The target was the ribosomal silencing factor RsfS.

Target sequence: MAAKKKVTLGKTITGKEKALKILSFALGKKAQDPIIIDIRSLSHFCDYFILCSGTSQRHARAIYEEVIKSSKKNKIGIHHCENDSSSSWLLVDYYDIIMHIFTEESREFYGIERLWREAKRIRIPKKVLGNTEFNS

Starting nanobody sequence: QVQLVETGGGLVQPGGSLKLSCAASGSISRILYMGWYRQAPGKQRELVATMAFTGGTDSEDSVKGRFTISRDNAKNTVYLQMNSLKPEDTAVYYCNAVQIYGSVKDYWGQGTQVTVSS

Here is the predicted structure of the unmutated complex.
Amino acid sequence: MAAKKKVTLGKTITGKEKALKILSFALGKKAQDPIIIDIRSLSHFCDYFILCSGTSQRHARAIYEEVIKSSKKNKIGIHHCENDSSSSWLLVDYYDIIMHIFTEESREFYGIERLWREAKRIRIPKKVLGNTEFNS
Amino acid sequence: QVQLVETGGGLVQPGGSLKLSCAASGSISRILYMGWYRQAPGKQRELVATMAFTGGTDSEDSVKGRFTISRDNAKNTVYLQMNSLKPEDTAVYYCNAVQIYGSVKDYWGQGTQVTVSS
């Protein structure tokens, strides 16, 4: 009996595919300098970090709000998200993925991505970087 | 809440050594990294050295080879061994811990003065 084409209903989008989709939401709001870091070989804490920058606190908040809105629209579950009054470094926590949205100044000040310089970076396809249709 | 307690600052001659200690206490789960920043008079606070929960480290180029960060996980304590101290290392050294539990929570110690002078 040939199996019907099946949507993977019992498994949400995960892994690299999920990280790239979440990043595309941020890129739709012109997030800068994106990277995806593979944490899986280093810890059971989570699978991936996504880092990106806004050019100002206002821009970083706009990226954050767009990521949350688009995640809900696309049925990607968010574990926790909060705006801190010190909002130069915002998080969206998806359990397996943690998205970090910095102002450019805070990203340089904290420099946290250098802590994982030896971790594998996930290649971001050109279609994700330059294709705003991914976010529309 | 995380509290950070720093010890080990002081006055030392050029070429000397100091060891700074920072102990974290309170609700210490999900600390992303701990480490040290410094602020010299009239300058911005700058990174000295940090260590991630995964053991990865980062340090500012001017201290590489002279300063070593280490930790004792059982005591939730990071150390900064500072060797071959120079007058330009004179600053207030701040312990920093960043916790990622729902949001970023950025904790700073009160600072400890390091003075390198003959």
């Amino acid at each position: 009996m040939a199996a019907k084409k099946k949507v993977t209903l019992g498994k949400t989008i995960t892994g690299k595919e999920k990280a790239l989709k979440i990043l595309s939401f941020a890129l739709g709001k012109k997030a800068q300098d994106p990277i995806i870091i593979d944490i899986r070989s280093l810890s059971h804490f989570c699978d991936y970090f996504i880092l990106c920058s806004g050019t100002s606190q206002r821009h970083a908040r706009a990226i954050y709000e767009e990521v949350i809105k688009s995640s809900k629209k696309n049925k990607i579950g968010i574990h926790h998200c909060e705006n801190d009054s010190s909002s130069s470094w915002l998080l969206v926590d998806y359990y397996d993925i943690i998205m970090h949205i910095f102002t450019e100044e805070s990203r340089e000040f904290y420099g946290i991505e250098r802590l994982w310089r030896e971790a594998k970076r996930i290649r971001i396809p050109k279609k994700v970087l330059g294709n705003t249709e991914f976010n529309s | 809440q995380v509290q950070l307690v720093e010890t080990g600052g002081g006055l030392v001659q050029p070429g000397g050594s100091l060891k700074l200690s920072c102990a974290a206490s309170g609700s210490i789960s999900r600390i992303l990294y701990m480490g040290w920043y410094r602020q010299a008079p009239g300058k911005q606070r700058e990174l000295v050295a940090t260590m991630a929960f995964t053991g990865g480290t980062d340090s500012e180029d001017s201290v590489k080879g002279r300063f070593t960060i280490s930790r004792d996980n059982a005591k939730n304590t990071v150390y900064l061994q500072m060797n071959s101290l120079k007058p330009e290392d004179t600053a207030v050294y701040y312990c920093n811990a960043v916790q990622i539990y729902g949001s970023v929570k950025d904790y700073w110690g009160q600072g400890t003065q390091v003075t390198v002078s003959s």

All structures and binding effects described here were computed, not measured.

## Mutant 1: L32F, T57I, S103G

The binding prediction for L32F, T57I and S103G was a large loss against the starting design, which remained the reference. In CDR1, Phe32 kept leucine's contacts with target Phe49, Trp89 and Trp116 and added His100 and Ile112. In CDR2, Ile57 gave up a backbone hydrogen bond to target Arg117, while Gly103 in CDR3 gained one to target His80. The larger ring may have crowded its hydrophobic site, but no substitution was tested alone.

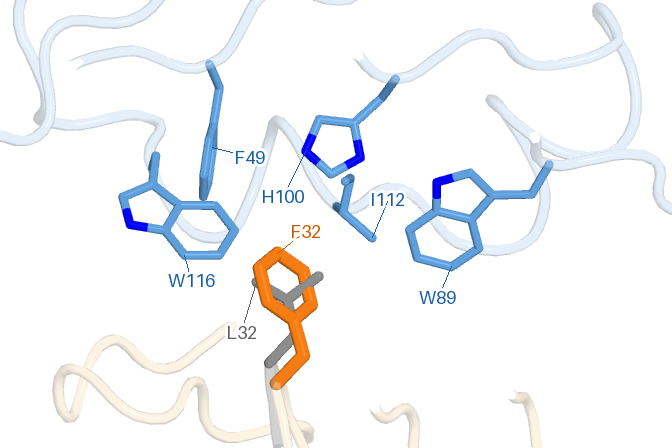
L32F, with the old side chain in gray, the new one in orange, and target Phe49, Trp89, His100, Ile112 and Trp116 in blue. The close-ups each come from a single predicted structure, whose polar contacts are dashed; only those that persist from model to model count as bonds in the text.

## Mutant 2: Y33L, D106H

Introducing Y33L and D106H gave tighter predicted binding. Binder Tyr33 had rested against target Ile112 and Leu115, whereas Leu33 met Leu115 and Trp116. In CDR3, His106 preserved aspartate's hydrogen bond to target Tyr110 and also packed against that residue. Both new side chains plausibly suited this largely nonpolar surface, though their contributions could not be separated. This mutant became the reference.

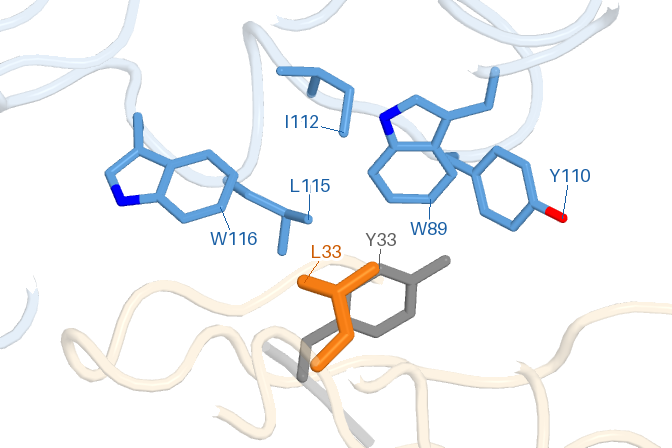
Y33L beside target Ile112, Leu115 and Trp116.

## Mutant 3: V98I

In modelled binding, the V98I variant was improved. Val98 in the binder's CDR3 had touched target Trp89, and isoleucine, longer by one carbon, reached Tyr110 as well. Binder Tyr101 also gained contact with target His80. The extra carbon probably filled space between the target's aromatic rings, and V98I was carried forward.

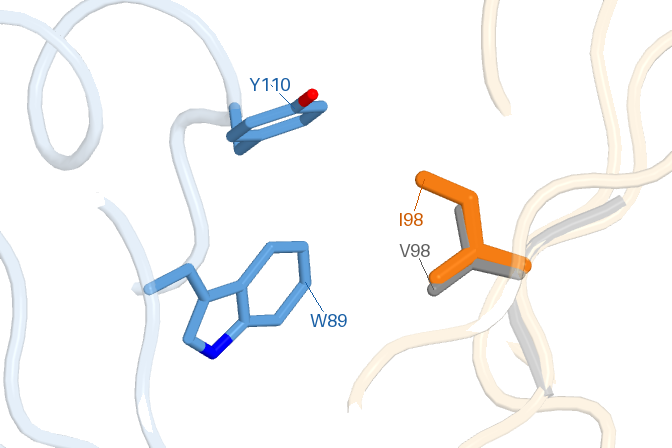
V98I with target Trp89 and Tyr110.

## Mutant 4: F53L, D58K

When the binder took on F53L and D58K, the result was a predicted loss of binding. Phe53 in CDR2 had touched target Ser43, Phe45, Phe49 and Trp116, but leucine retained only Phe45. Binder Lys58 replaced a salt bridge to target Arg114 with a positive charge close to that arginine. Reduced packing, repulsion or both likely outweighed its new hydrogen bond to the backbone of target Phe109. The reference stood.

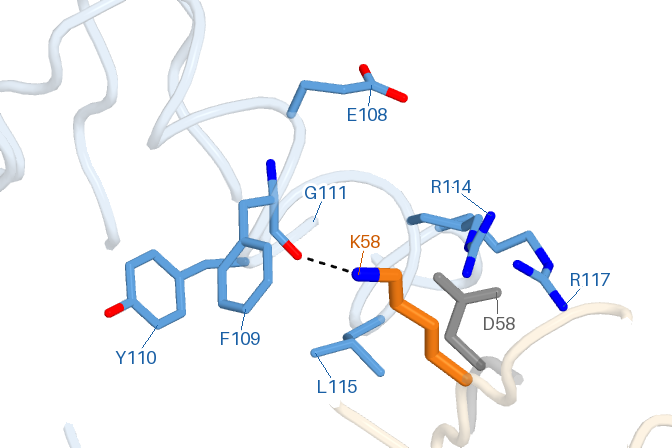
D58K near target Phe109, Arg114, Leu115 and Arg117.

## Mutant 5: T54R, G102S

With T54R and G102S applied, predicted binding was roughly maintained. Binder Arg54 stayed against target Leu42 but lost threonine's packing and hydrogen bond with Trp116. In CDR3, Ser102 traded a backbone hydrogen bond with target Glu82 for packing against His80 and Glu82. New contacts elsewhere, including a backbone hydrogen bond between binder Phe53 and target Trp116, may have compensated. Neither substitution was kept.

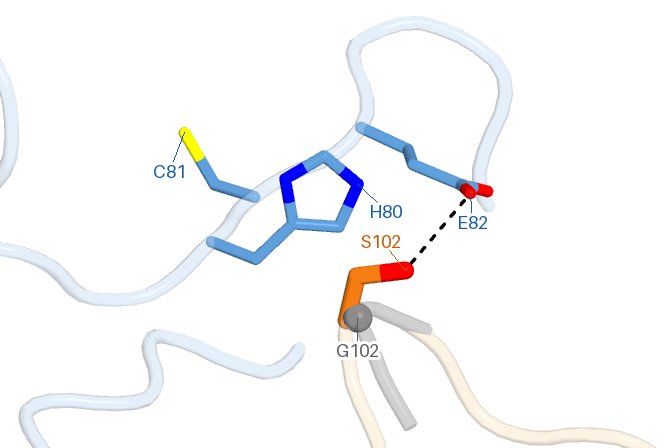
G102S alongside target His80, Cys81 and Glu82.

## Mutant 6: D58F, G102M

The computed verdict on D58F and G102M was a large loss of binding. Binder Phe58 lay against target Gly111, Arg114 and Leu115, but an uncharged ring could not replace the salt bridge to Arg114. Binder Met102 touched target His80, while target Glu82 lost its backbone hydrogen bond to position 102 and its salt bridge to binder Lys105. The new packing apparently did not repay the lost polar interactions, and the pair was dropped.

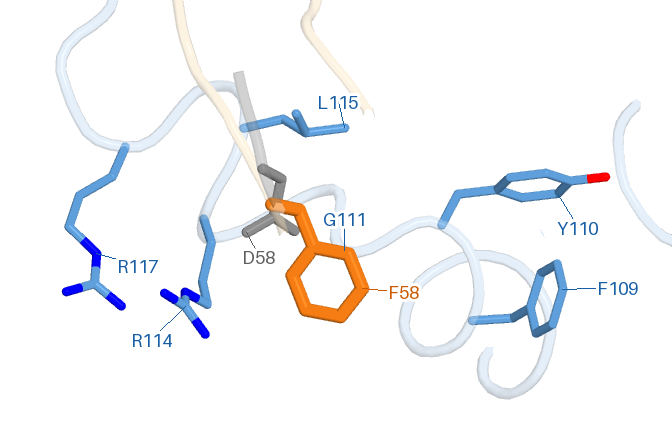
D58F with target Gly111, Arg114 and Leu115.

## Mutant 7: R30Y, A52I, K105R

Introducing R30Y, A52I and K105R led to much looser predicted binding. In CDR1, Tyr30 still touched target Phe45 but lacked arginine's salt bridge to Asp93. Binder Ile52 added contact with target Leu115, while its neighbor Phe53 came away from target Ser43 and Phe45. Binder Arg105 preserved the salt bridge to target Glu82. The missing charge at position 30 and the added bulk at 52 were both plausible causes, and the reference was unchanged.

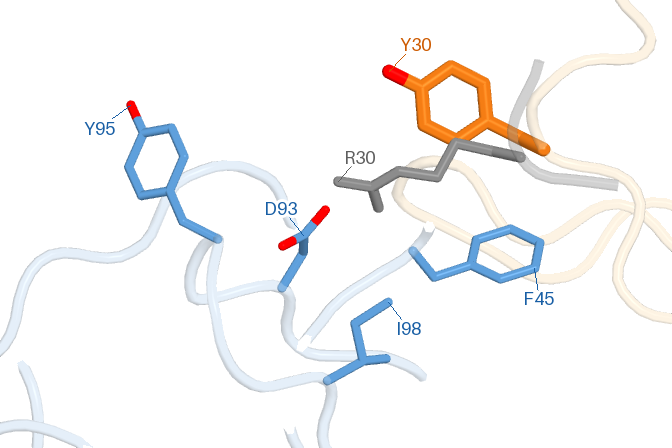
R30Y near target Phe45, Asp93, Tyr95 and Ile98.

## Mutant 8: I98M, V104M

As modelled, the variant with I98M and V104M was impaired in binding. Each methionine kept its predecessor's target partners: Trp89 and Tyr110 for position 98, Trp89 and Leu91 for 104. Elsewhere, CDR3 lost contacts with target His80 and Glu82. Longer, more flexible side chains may have supported the loop less well than compact, branched ones. Both substitutions were left behind.

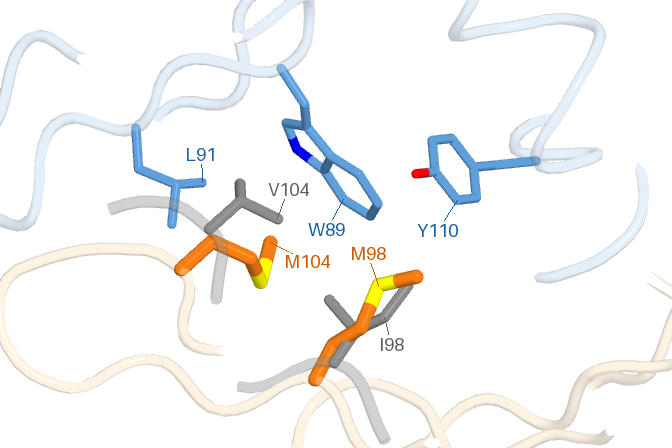
V104M and I98M with target Trp89, Leu91 and Tyr110.

## Mutant 9: R30Y, V104F

Giving the binder R30Y and V104F resulted in a large predicted loss of binding. Binder Tyr30 picked up target Ala2 and Ala3 but again forfeited the salt bridge to Asp93. Binder Phe104 kept target Trp89 and Leu91 and extended to Glu82, whose backbone hydrogen bond with binder Gly102 disappeared. The ring may have disturbed CDR3, compounding the lost charge pair. The reference stayed in place.

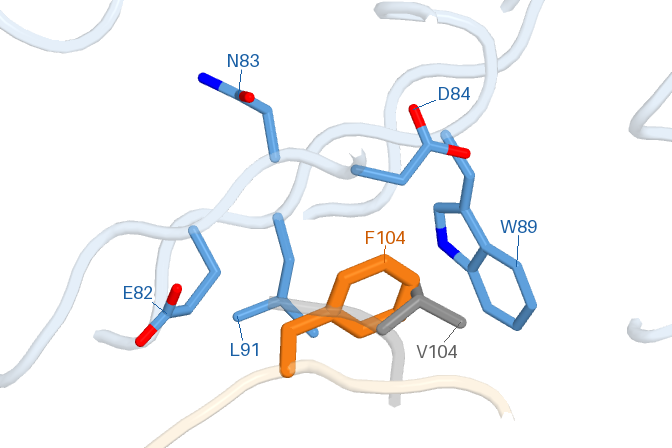
V104F beside target Glu82, Trp89 and Leu91.

## Mutant 10: T54S, Y101R, S103G

With T54S, Y101R and S103G in place, binding was expected to stay about the same. Binder Ser54 kept target Leu42 but lost Trp116, and binder Arg101 found no lasting partner, whereas tyrosine had touched target His80. Binder Gly103 replaced serine's contacts with target Glu82 with a hydrogen bond between backbones. Binder Phe53 also lost much of its packing, so the contacts did not readily explain the even outcome. None of the three was adopted.

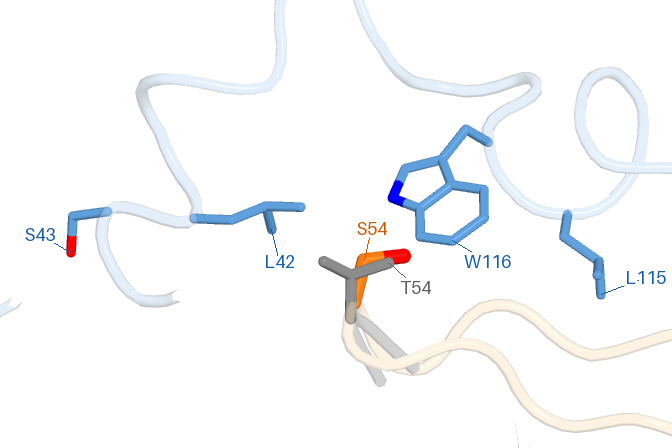
T54S near target Leu42, Ser43 and Trp116.

## Mutant 11: A52G, T57F, S103G

The binding prediction for A52G, T57F and S103G was a gain. Binder Gly52 only grazed target Trp116, where alanine had packed, and Gly103 gave up serine's hydrogen bond to target Glu82. Binder Phe57, like the threonine before it, hardly reached target Leu115 and Arg117. Binder Phe53 newly met target Ile39, perhaps because the adjacent glycine let CDR2 settle differently. Other contacts were lost, however, leaving the gain largely unexplained. All three substitutions entered the reference.

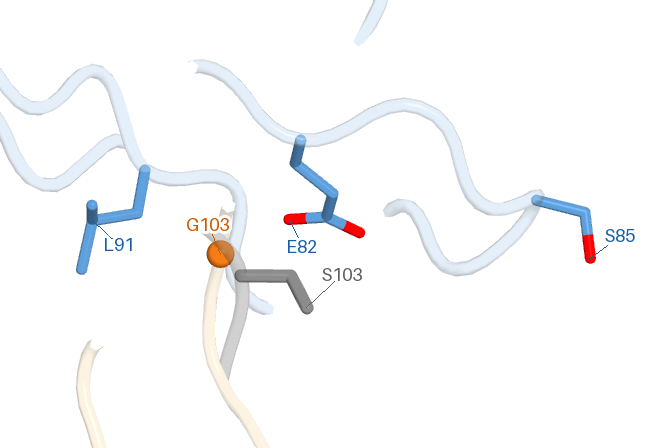
S103G with target Glu82, Ser85 and Leu91.

## Mutant 12: R30V, I100T

Once R30V and I100T were introduced, computed binding was far looser. Binder Val30 still touched target Phe45 but lost arginine's hydrogen bond to that residue's backbone and the salt bridge to Asp93. Ile100 in CDR3 had packed against target Phe45, Leu91 and Ile98, while the smaller, more polar threonine held only Leu91. Both changes probably weakened the same patch, and neither was retained.

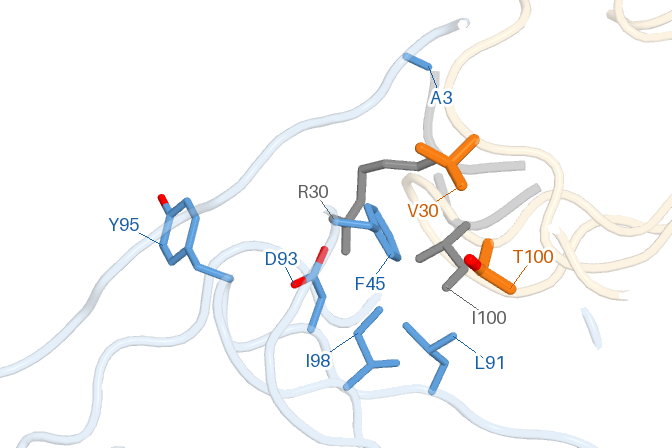
I100T and R30V among target Phe45, Leu91, Asp93 and Ile98.

## Mutant 13: G52A, T54S, F57I

In predicted binding, the variant with G52A, T54S and F57I was impaired. Binder Ala52 packed against target Leu115 and Trp116, binder Ser54 kept the hydrogen bond to Trp116, and position 57 remained at the fringe. The added packing did not account for a decline. One clue was that binder Phe53 lost target Ile39, consistent with a role for glycine next door but not proof of one. The reference was kept.

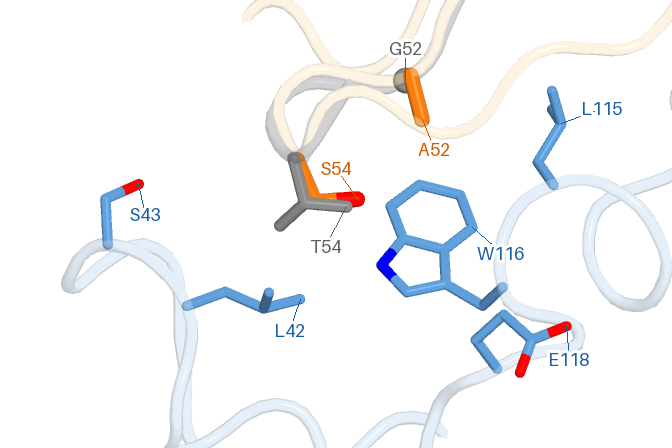
T54S and G52A beside target Leu42, Leu115 and Trp116.

## Mutant 14: R30N

When the binder took on R30N alone, the result was a large loss of modelled binding. Asparagine stayed against target Phe45 but, being shorter and neutral, made neither the hydrogen bond to its backbone nor the salt bridge to Asp93. Binder Phe53 also lost target Ile39. This isolated the importance of Arg30 and suggested that its removal had hurt the earlier mutants too. Arginine stayed in the reference.

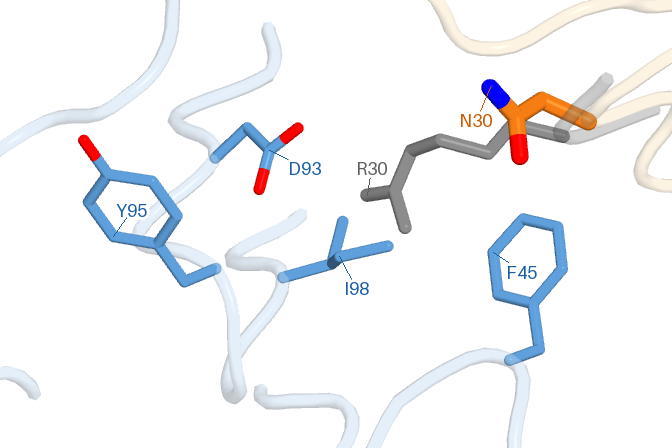
R30N with target Phe45, Asp93 and Tyr95.

## Mutant 15: F57W

With F57W applied, predicted binding was essentially maintained. Tryptophan, like phenylalanine, merely brushed target Leu115 and Arg117, so the larger ring presumably had little to offer. Binder Leu32 lost contact with target Trp116 at no evident cost. The substitution was not carried forward.

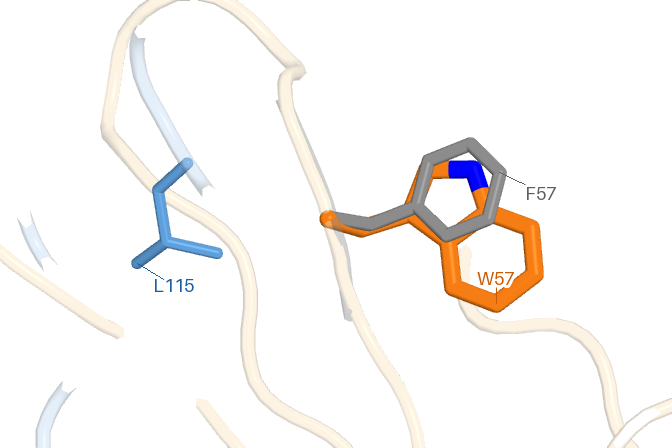
F57W near target Leu115.

## What RsfS wants from a binder

The best design was mutant 11, which carried Y33L, A52G, T57F, V98I, S103G and D106H. It had a confidently modelled interface and was predicted to bind far better than the starting nanobody.

Final sequence: QVQLVETGGGLVQPGGSLKLSCAASGSISRILLMGWYRQAPGKQRELVATMGFTGGFDSEDSVKGRFTISRDNAKNTVYLQMNSLKPEDTAVYYCNAIQIYGGVKHYWGQGTQVTVSS

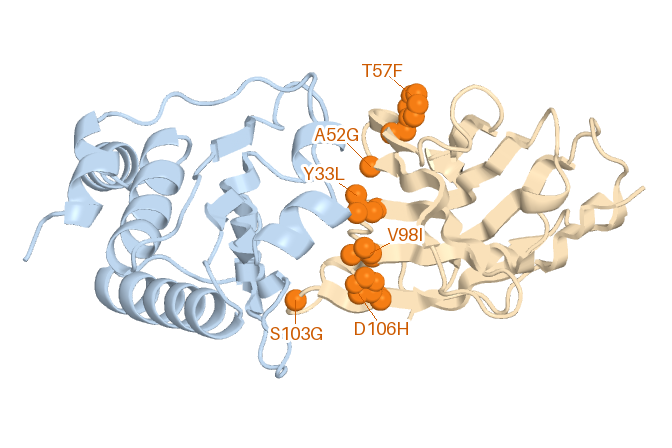
The final complex, with the target in pale blue, the binder in pale orange and the side chains that differ from the start as orange spheres.

The predictions most clearly favored arginine at binder position 30, pairing with target Asp93 and the backbone of Phe45. They also favored aspartate at 58, opposite target Arg114, although that position was only changed alongside others.

Across the target's hydrophobic surface, they favored branched, nonpolar side chains. Binder Leu32 and Leu33 surrounded target Trp116, binder Ile98 spanned target Trp89 and Tyr110, and binder Ile100 and Val104 covered target Leu91. Of these, only Ile98 was shown to help on its own. Rings had a place too, with binder Phe53 against target Ile39, Phe45, Phe49 and Trp116, and binder His106 against target Tyr110. The best design had glycine at 52, 102 and 103, while positions 54, 57, 101 and 102 tolerated some changes.

Above all, the predictions argued against removing the charge pairs at 30 and 58. More tentatively, they disfavored extra bulk at 32, 52 and 104, methionine in place of branched residues in CDR3, and smaller side chains at 53 and 100. Touching more of the target did not by itself mean tighter predicted binding.